# Mutational analysis of a minibinder against a VapC family toxin

The target was a type II toxin-antitoxin system VapC family toxin from a Chloroflexota bacterium, possibly a single domain of it: MALVVLDASVIIAFRDPADALHARAVTAFRAHVSDAFVLPASVYAEALIGPMRHGPQEVASLEQFIADFAMQIIPLTPDIARHAASLRARTPSLRLPDAFVLATGDSLGVGSVLTGDAAWLKFSPRAVLI

The starting design was a 73-residue minibinder: MENEKERKELEEAYEKLAKKFDKLFDEYDKLLEEVGPKSPSARRRLNKIFIRMLRKAKRIYIEIAREIEELEK

A model of the two together, with the target as the first chain:
């Protein structure tokens, strides 16, 4: 069972039928449904912002969604943080939150990091544009 | 079912079962392509069912992976 990291853009798009990337996110979930889904802690935080603005029922809905897809939330360890800092230092255009996601993927040896942001294709060979 | 030959046969059967789910999703995608242009409402209704199918299939894929891991011990 391969590991797949999900970026926040993919989670947000999947959960919102009105999102411009919704159909692509559904296709990506289908293509990787047999893989083990991984959420870096930074992605979990990013996905919580909208629900927290809307209230506890929306937070509970996100938590149920994460549970339904058996997503593993991966903590930001010192080793992952050091790797993210190294990626950021080499690549001035890579934002630190994105570096955390890519570093989590590198630490776990994942097959793919799914993102809605085409810029990630230049930052990582693991990156897959949905 | 403890000998090596029987273990490999069961492992192959589990992998074939997982591939049948992959094929089911491919057929569903073809259905969405056929219906979507004709009826946006039908596409939305089918998409809701498809997402429900994905949730259920995820649990089945996890179970298959666990069974394969048990056979490989």
């Amino acid at each position: 069972m391969a590991l797949v990291v999900l970026d926040a853009s993919v989670i947000i798009a999947f959960r919102d039928p009105a999102d411009a990337l919704h159909a692509r996110a559904v296709t990506a979930f289908r293509a990787h449904v047999s893989d083990a889904f991984v959420l870096p802690a930074s992605v979990y935080a990013e996905a919580l912002i909208g629900p927290m603005r809307h209230g506890p029922q929306e937070v509970a809905s996100l938590e149920q969604f994460i549970a339904d897809f058996a997503m593993q939330i991966i903590p930001l360890t010192p080793d992952i943080a050091r790797h993210a800092a190294s990626l950021r230092a080499r690549t001035p255009s890579l934002r630190l939150p994105d570096a955390f996601v890519l570093a989590t993927g590198d630490s776990l040896g994942v097959g793919s990091v799914l993102t809605g942001d085409a810029a990630w294709l230049k930052f990582s060979p693991r990156a897959v544009l949905i | 079912m403890e000998n090596e030959k029987e273990r490999k046969e069961l492992e192959e059967a589990y992998e074939k079962l997982a591939k049948k789910f992959d094929k089911l999703f491919d057929e569903y995608d073809k259905l969405l392509e056929e219906v979507g242009p004709k009826s946006p409402s039908a596409r939305r209704r089918l998409n809701k069912i498809f997402i429900r199918m994905l949730r259920k299939a995820k649990r089945i894929y996890i179970e298959i992976a666990r069974e394969i891991e048990e056979l490989e011990k």

The target site comprised helical residues, including Phe14, His22, Val26, Phe29, Arg30, Asp68 and Phe69, the strand residue Phe37, and loops at Met1, Asp16 to Ala18 and Val33 to Asp35. The binder addressed it mainly through its second helix, with support from the first.

No binding was measured here: all structures and effects were predicted. At each step, a script mutated the best binder so far, termed the incumbent.

## Step 1: F50R+A65V

Binder Phe50 packed against target Val26 and Arg30, and Ala65 against target Met1. Following F50R+A65V, the complex was predicted to be about equally stable, and the starting design remained the incumbent. Arg50 lost Arg30 but retained Val26, perhaps through the aliphatic part of its side chain, while Val65 still met Met1.

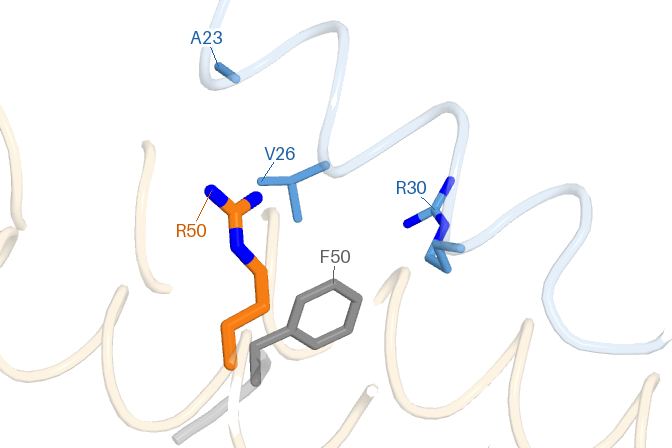
F50R is shown near target Ala23, Val26 and Arg30, with the old side chain gray, the new one orange and target residues blue. Throughout, dashed lines are the polar contacts of just the one model drawn; the description keeps to bonds found in a majority of the models.

## Step 2: P40Y+A42V+I51L

Binder Ile51 rested on target Phe14 and Val26; Pro40 and Ala42 had no steady contacts. In this variant, predicted recognition of the target was poorer, and it was discarded. No reliable binding mode emerged. Leucine branches differently from isoleucine and may have fitted less well, but its effect was not isolated.

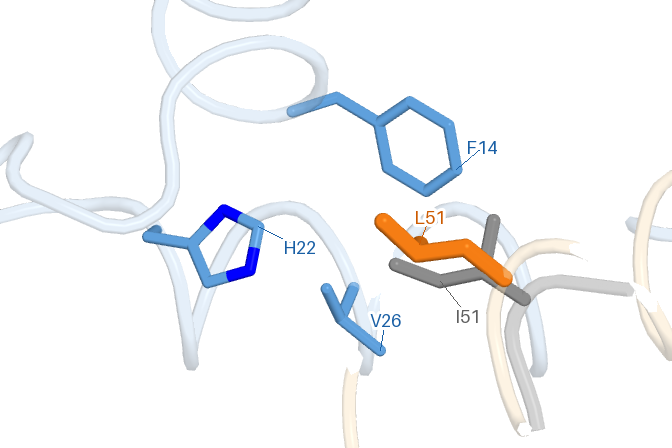
I51L is shown with target Phe14, His22 and Val26.

## Step 3: L54A+Y61E

Binder Leu54 lay among target Phe14, Arg30, Val33 and Phe69, and Tyr61 against target Val33 and Ser34. The predicted consequence of L54A+Y61E was greatly weakened binding, and the incumbent stood. The complex could not be modelled with confidence. Both mutations removed nonpolar bulk, plausibly leaving a hydrophobic surface poorly covered.

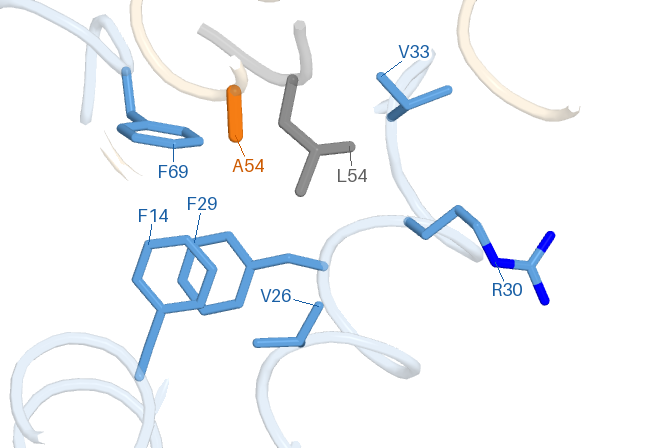
L54A is shown with target Phe14, Phe29, Val33 and Phe69.

## Step 4: R43K+K58Y+Y61F

Binder Lys58 hydrogen-bonded to the backbone of target Val33 and Asp35 and packed against Val33, Phe37 and Phe69. Tyr61 touched target Val33 and Ser34, while Arg43 had no steady partner. The variant was predicted to be a worse binder than the incumbent and was dropped. Its placement was uncertain, although tyrosine may have been too large to reproduce the backbone bonds of Lys58.

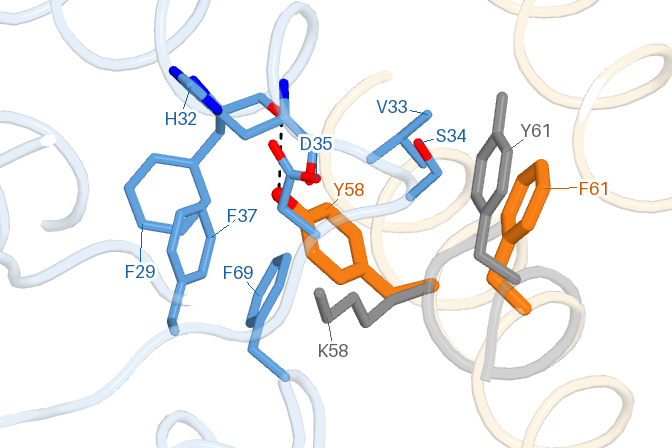
K58Y and Y61F are shown near target Val33, Ser34, Asp35, Phe37 and Phe69.

## Step 5: P40Y+A65M

Binder Pro40 lay free of the target, and Ala65 touched target Met1. Following P40Y+A65M, the complex was predicted to be more stable, and the variant became the incumbent.

Tyr40 only grazed target Ala18, while Met65 packed against Met1, where a longer, flexible side chain could offer more nonpolar surface. The binder also shifted: its Phe21 reached target Val33, and its Asp22 gained packing and a backbone hydrogen bond with target Arg30. In exchange, binder Asp29 and Phe50 lost Arg30, and binder Asn47 lost target His22. The gain may have reflected this reseating as much as either side chain.

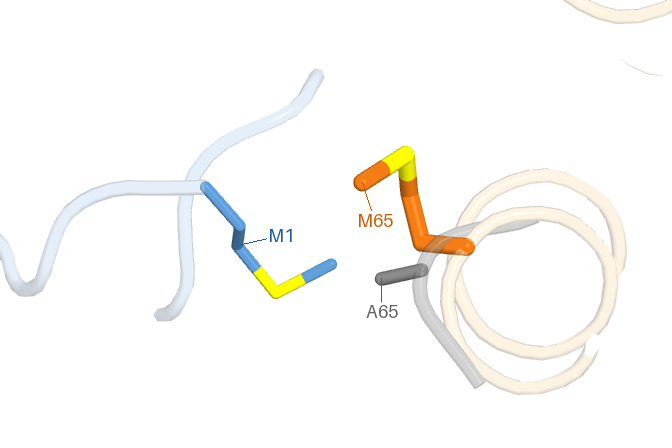
A65M is shown beside target Met1.

## Step 6: D26S+K56E

Binder Asp26 now formed a salt bridge with target Arg30, whereas Lys56 had no steady contact. In this variant, predicted recognition was far poorer, and it was rejected. No dependable complex was obtained. Serine cannot pair charges with arginine, which offered one explanation, but the charge reversal at position 56 could also have contributed.

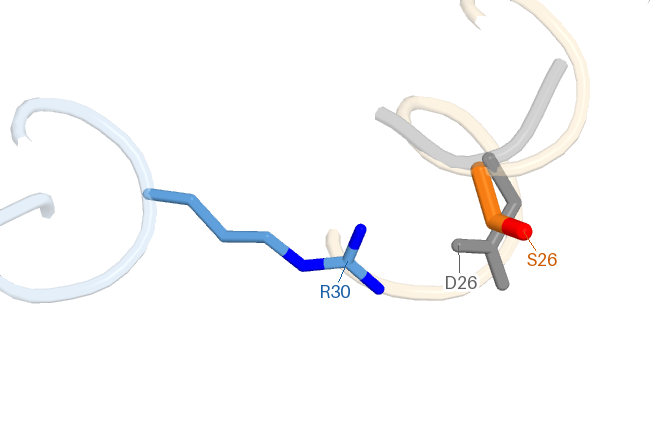
D26S is shown near target Arg30, with the variant laid onto the earlier design's pose.

## Step 7: R43W+I51V

Binder Arg43 packed against target Pro17, and Ile51 against target Phe14, Arg15, Phe65 and Phe69. The predicted consequence was much weaker binding, so neither mutation was kept. The binder found no well-defined position. Valine, one carbon shorter, may have underfilled the aromatic patch, and tryptophan may have been awkward beside Pro17.

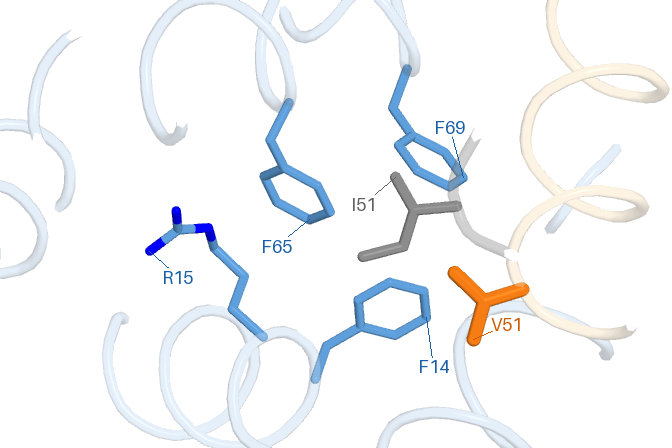
I51V is shown with target Phe14, Arg15, Phe65 and Phe69.

## Step 8: D26S+R45A+R52S

Of these binder residues, only Asp26 engaged the target steadily, through its salt bridge with Arg30. The variant was modelled as a worse binder than the incumbent and was set aside. Ser26 scarcely reached Arg30, and Ala45 and Ser52 made no lasting contacts. Binder Tyr40 gained a hydrogen bond to target Asp16, but binder Asp22 lost its packing and backbone bond with Arg30, and Phe50 lost target Val26. Two setbacks sharing D26S suggested that the acid helped to anchor the first helix.

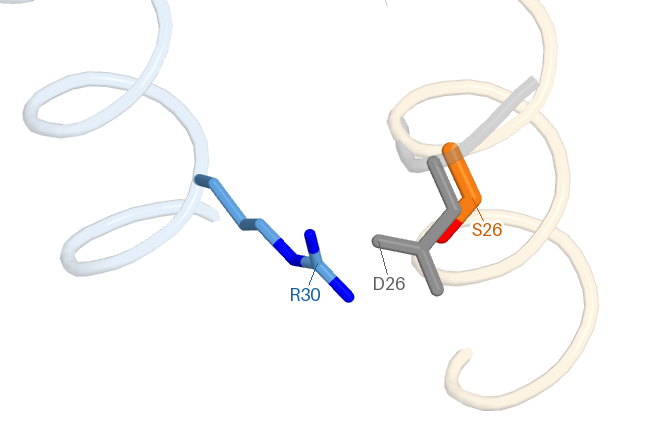
D26S is shown beside target Arg30.

## Step 9: Y40D+N47E

Binder Tyr40 brushed target Ala18, while Asn47 hydrogen-bonded to the backbone of target Phe14 and packed against Arg15 and Pro17. Following Y40D+N47E, the complex was predicted to be less stable, and the incumbent was retained. Asp40 had no steady partner, and Glu47 only skimmed target His22 and Ala23. The binder shifted, regaining the starting contacts of its Asp29 and Phe50 with target Arg30 but losing those that Phe21 and Asp22 had gained. Unlike an amide, a carboxylate cannot donate a hydrogen bond, which may have cost the backbone anchor.

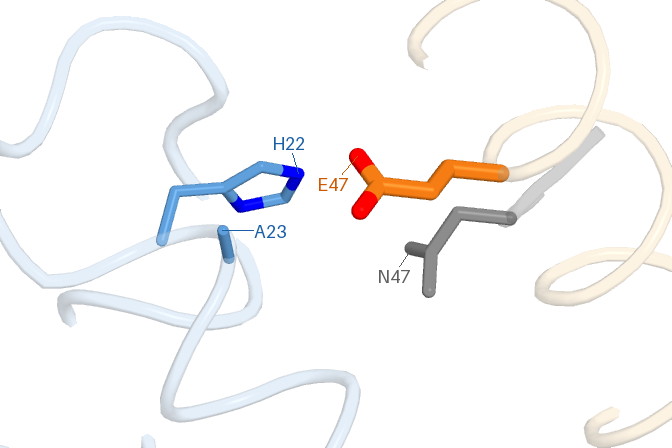
N47E is shown near target His22 and Ala23, with the old binder laid onto the new pose.

## Step 10: R43K+N47F+K58H

Binder Arg43 rested on target Pro17, and Asn47 bonded to the target backbone at Phe14. Lys58 bonded to it at Val33 and Asp35 and packed against Phe37 and Phe69. In this variant, predicted recognition was far poorer, and it was not carried forward.

Lys43 hardly met Pro17, and Phe47 packed against target Phe14, Arg15, Pro17 and His22 without the hydrogen bond. His58 retained its packing and bonded to the backbone of Val33 and Phe69. Because position 58 remained well engaged, the losses near Pro17 seemed the likelier cause.

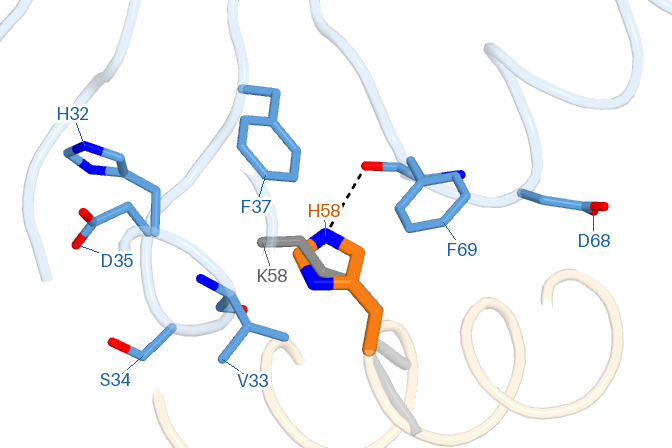
K58H is shown with target Val33, Asp35, Phe37 and Phe69.

## Step 11: L32R+K58A

Binder Leu32 lightly touched target His22, and Lys58 bridged the target's Val33 to Asp35 backbone and its Phe37 and Phe69 rings. The predicted consequence was severely weakened binding, and the pair was discarded. No trustworthy arrangement emerged. Alanine has neither a side-chain donor nor much reach, a plausible cause, although L32R could not be excluded.

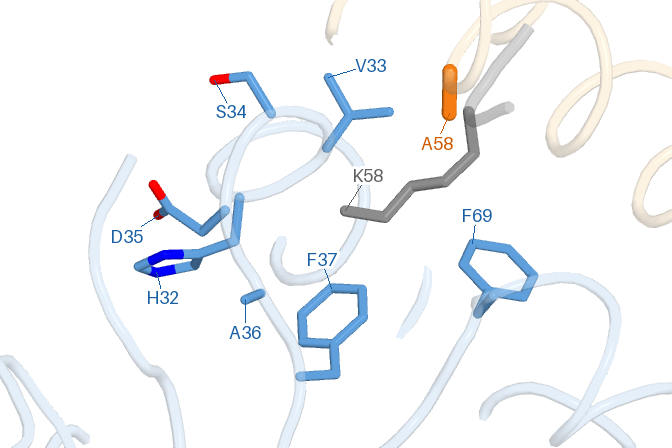
K58A is shown with target Val33, Asp35, Phe37 and Phe69.

## Step 12: D26P+R43S+N47F

Binder Asp26 paired with target Arg30, Arg43 packed against target Pro17, and Asn47 bonded to the backbone of target Phe14. The variant was predicted to be a far worse binder than the incumbent, which stood. Its docking was unresolved. All three interactions were presumably compromised, and proline, lacking a backbone amide hydrogen, may also have distorted the first helix.

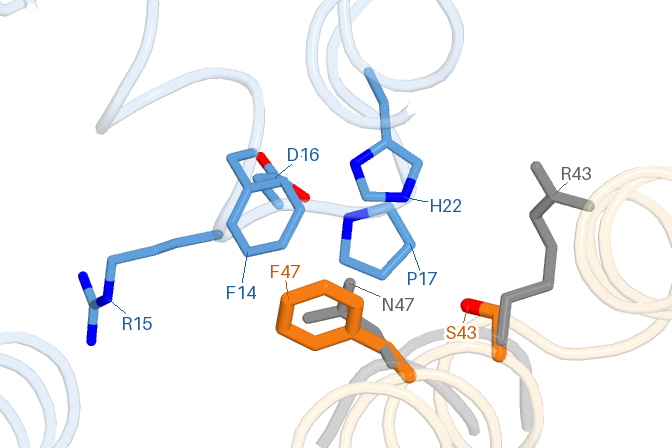
N47F and R43S are shown near target Phe14, Arg15, Pro17 and His22.

## Step 13: R43F+R44V+K58H

Binder Arg43 lay against target Pro17, Arg44 formed a salt bridge with target Glu58, and Lys58 held the target backbone at Val33 and Asp35. Following these mutations, the complex was predicted to be far less stable, and the variant was rejected.

Phe43 and Val44 made no steady contacts, and the binder shifted. His58 kept both backbone bonds and added one to target Phe69, so removal of the two arginines was the more probable explanation.

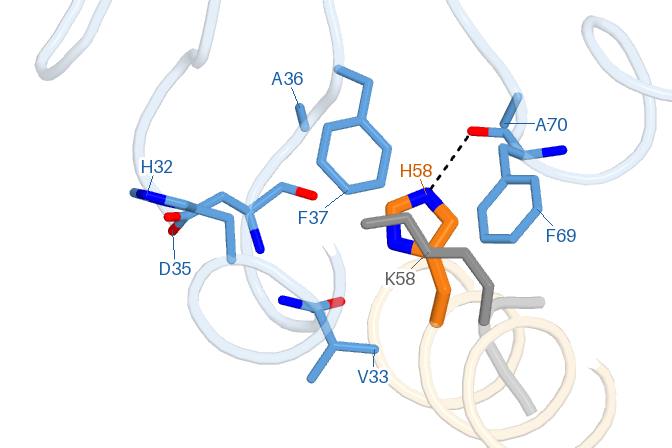
K58H is shown near target Val33, Asp35, Phe37 and Phe69.

## Step 14: D22A+I51E

Binder Asp22 engaged target Arg30 through packing, a salt bridge and a backbone hydrogen bond. Ile51 sat against target Phe14, Arg15, Phe65 and Phe69. In this variant, predicted recognition was much poorer, and it was dropped. The model gave no credible placement. Burying a carboxylate among aromatic rings would be costly, and alanine removed a charge partner of Arg30; either could have sufficed.

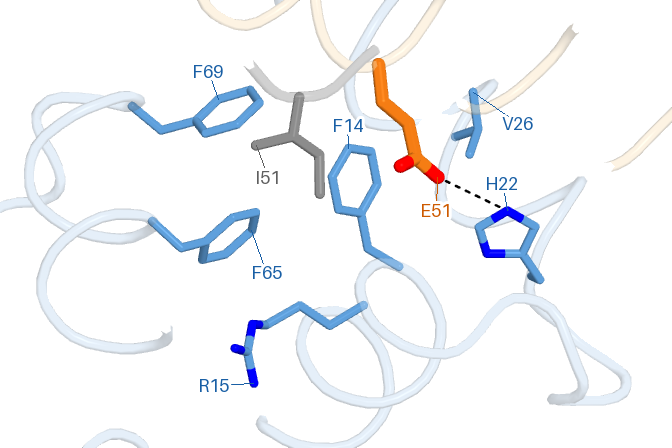
I51E is shown with target Phe14, Arg15, Phe65 and Phe69.

## Step 15: A13Q+F21M+R55V

Binder Ala13 had no steady contact, Phe21 packed against target Val33, and Arg55 packed against and formed a salt bridge with target Asp68. The predicted consequence was strengthened binding, and all three mutations entered the incumbent.

Gln13 stayed clear of the target, and Met21 kept Val33. Val55 gave up the salt bridge but packed against both Asp68 and Phe69. Elsewhere, binder Tyr40 gained a hydrogen bond to target Asp16, while Asp22 and Phe50 lost packing against target Arg30 and Val26, respectively. Nonpolar contact with Phe69 may have outweighed an exposed ion pair, although R55V was not tested alone.

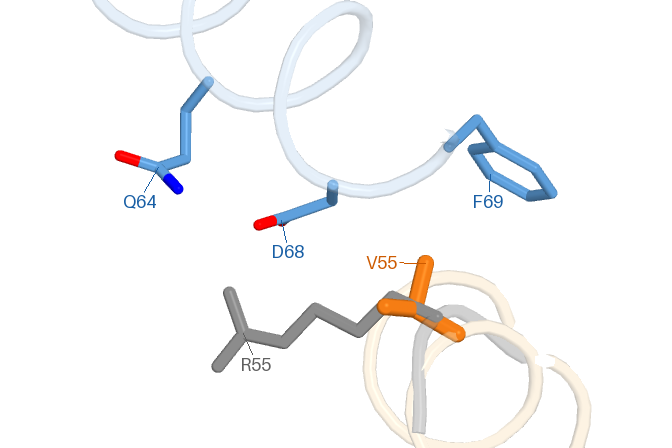
R55V is shown with target Gln64, Asp68 and Phe69.

## Step 16: Y40N+K58H+Y61F

Binder Tyr40 hydrogen-bonded to target Asp16 and packed against Ala18. Lys58 bonded to the backbone of target Val33 and Asp35 and touched Phe69, while Tyr61 rested on target Ser34. The variant was predicted to be a better binder than the incumbent and replaced it.

Asn40 only grazed Ala18. His58 kept the Val33 bond and packed against Phe37 and Phe69, and Phe61 covered both Val33 and Ser34. Binder Tyr14 gained a hydrogen bond to Ser34 and Ile51 gained target Arg15, whereas Met21 lost Val33 and Arg44 lost target Glu58. Better packing around the Val33 loop was a plausible reason. K58H and Y61F had both appeared in poorer variants, suggesting that accompanying mutations had driven those losses or that context mattered.

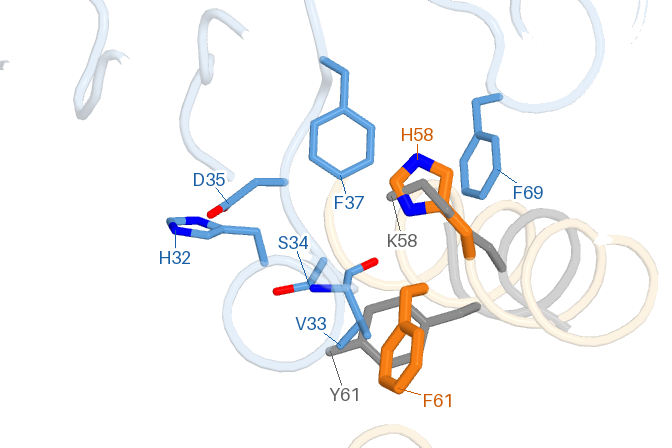
K58H and Y61F are shown with target Val33, Ser34, Phe37 and Phe69.

## Step 17: L54T+F61W

Binder Leu54 packed against target Phe14, Phe29 and Phe69, and Phe61 against target Val33 and Ser34. Following L54T+F61W, the complex was predicted to be far less stable, and the incumbent was kept. Trp61 preserved both contacts, but Thr54 retained only Phe69. Although binder Asp22 and His58 gained contacts, the smaller, more polar threonine probably left the aromatic patch underfilled, consistent with the setback involving L54A.

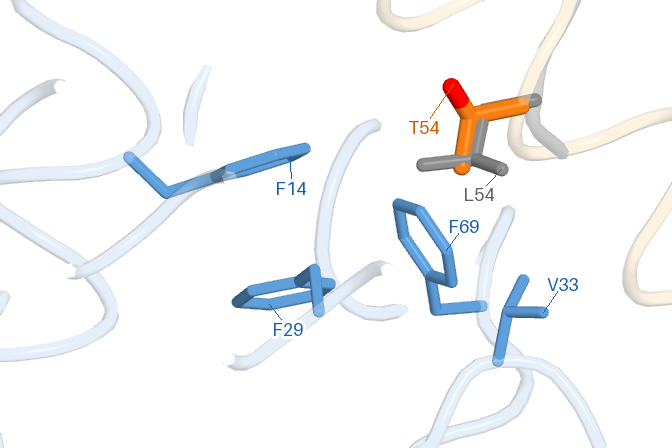
L54T is shown with target Phe14, Phe29, Val33 and Phe69.

## The final design and the preferences of the target

The best design came from step 16, carried A13Q+F21M+P40N+R55V+K58H+Y61F+A65M, and was predicted to bind far better than the starting design: MENEKERKELEEQYEKLAKKMDKLFDEYDKLLEEVGPKSNSARRRLNKIFIRMLVKAHRIFIEIMREIEELEK

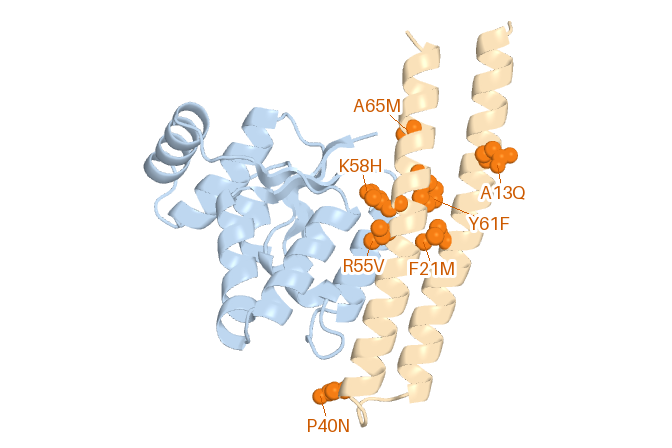
The final complex is shown with the target pale blue, the binder pale orange and side chains that differ from the start as orange spheres.

The interface was modelled with confidence, but every step combined mutations, so preferences at single positions remained inferences. The predictions favored a nonpolar core, with binder Ile51 and Leu54 on the patch formed by target Phe14, Phe29, Phe65 and Phe69, flanked by binder Phe25, Phe50 and Val55. Binder position 58 suited a hydrogen-bond donor, lysine or histidine, able to reach the target's Val33 backbone and pack against Phe37 and Phe69. The best design also placed Phe61 over target Val33 and Ser34, and Met65 against target Met1.

At the rim, the predictions favored acids at binder positions 22 and 26 for target Arg30, arginine at 43 against target Pro17, and asparagine at 47 for the target's Phe14 backbone. Binder Arg44 finally paired with target Asp16, whereas the salt bridge at position 55 appeared dispensable. The changes to avoid, on these predictions, were smaller, reshaped or polar side chains at 51 and 54, alanine or tyrosine at 58, loss of the acids facing Arg30, and replacement of Arg43 or Asn47.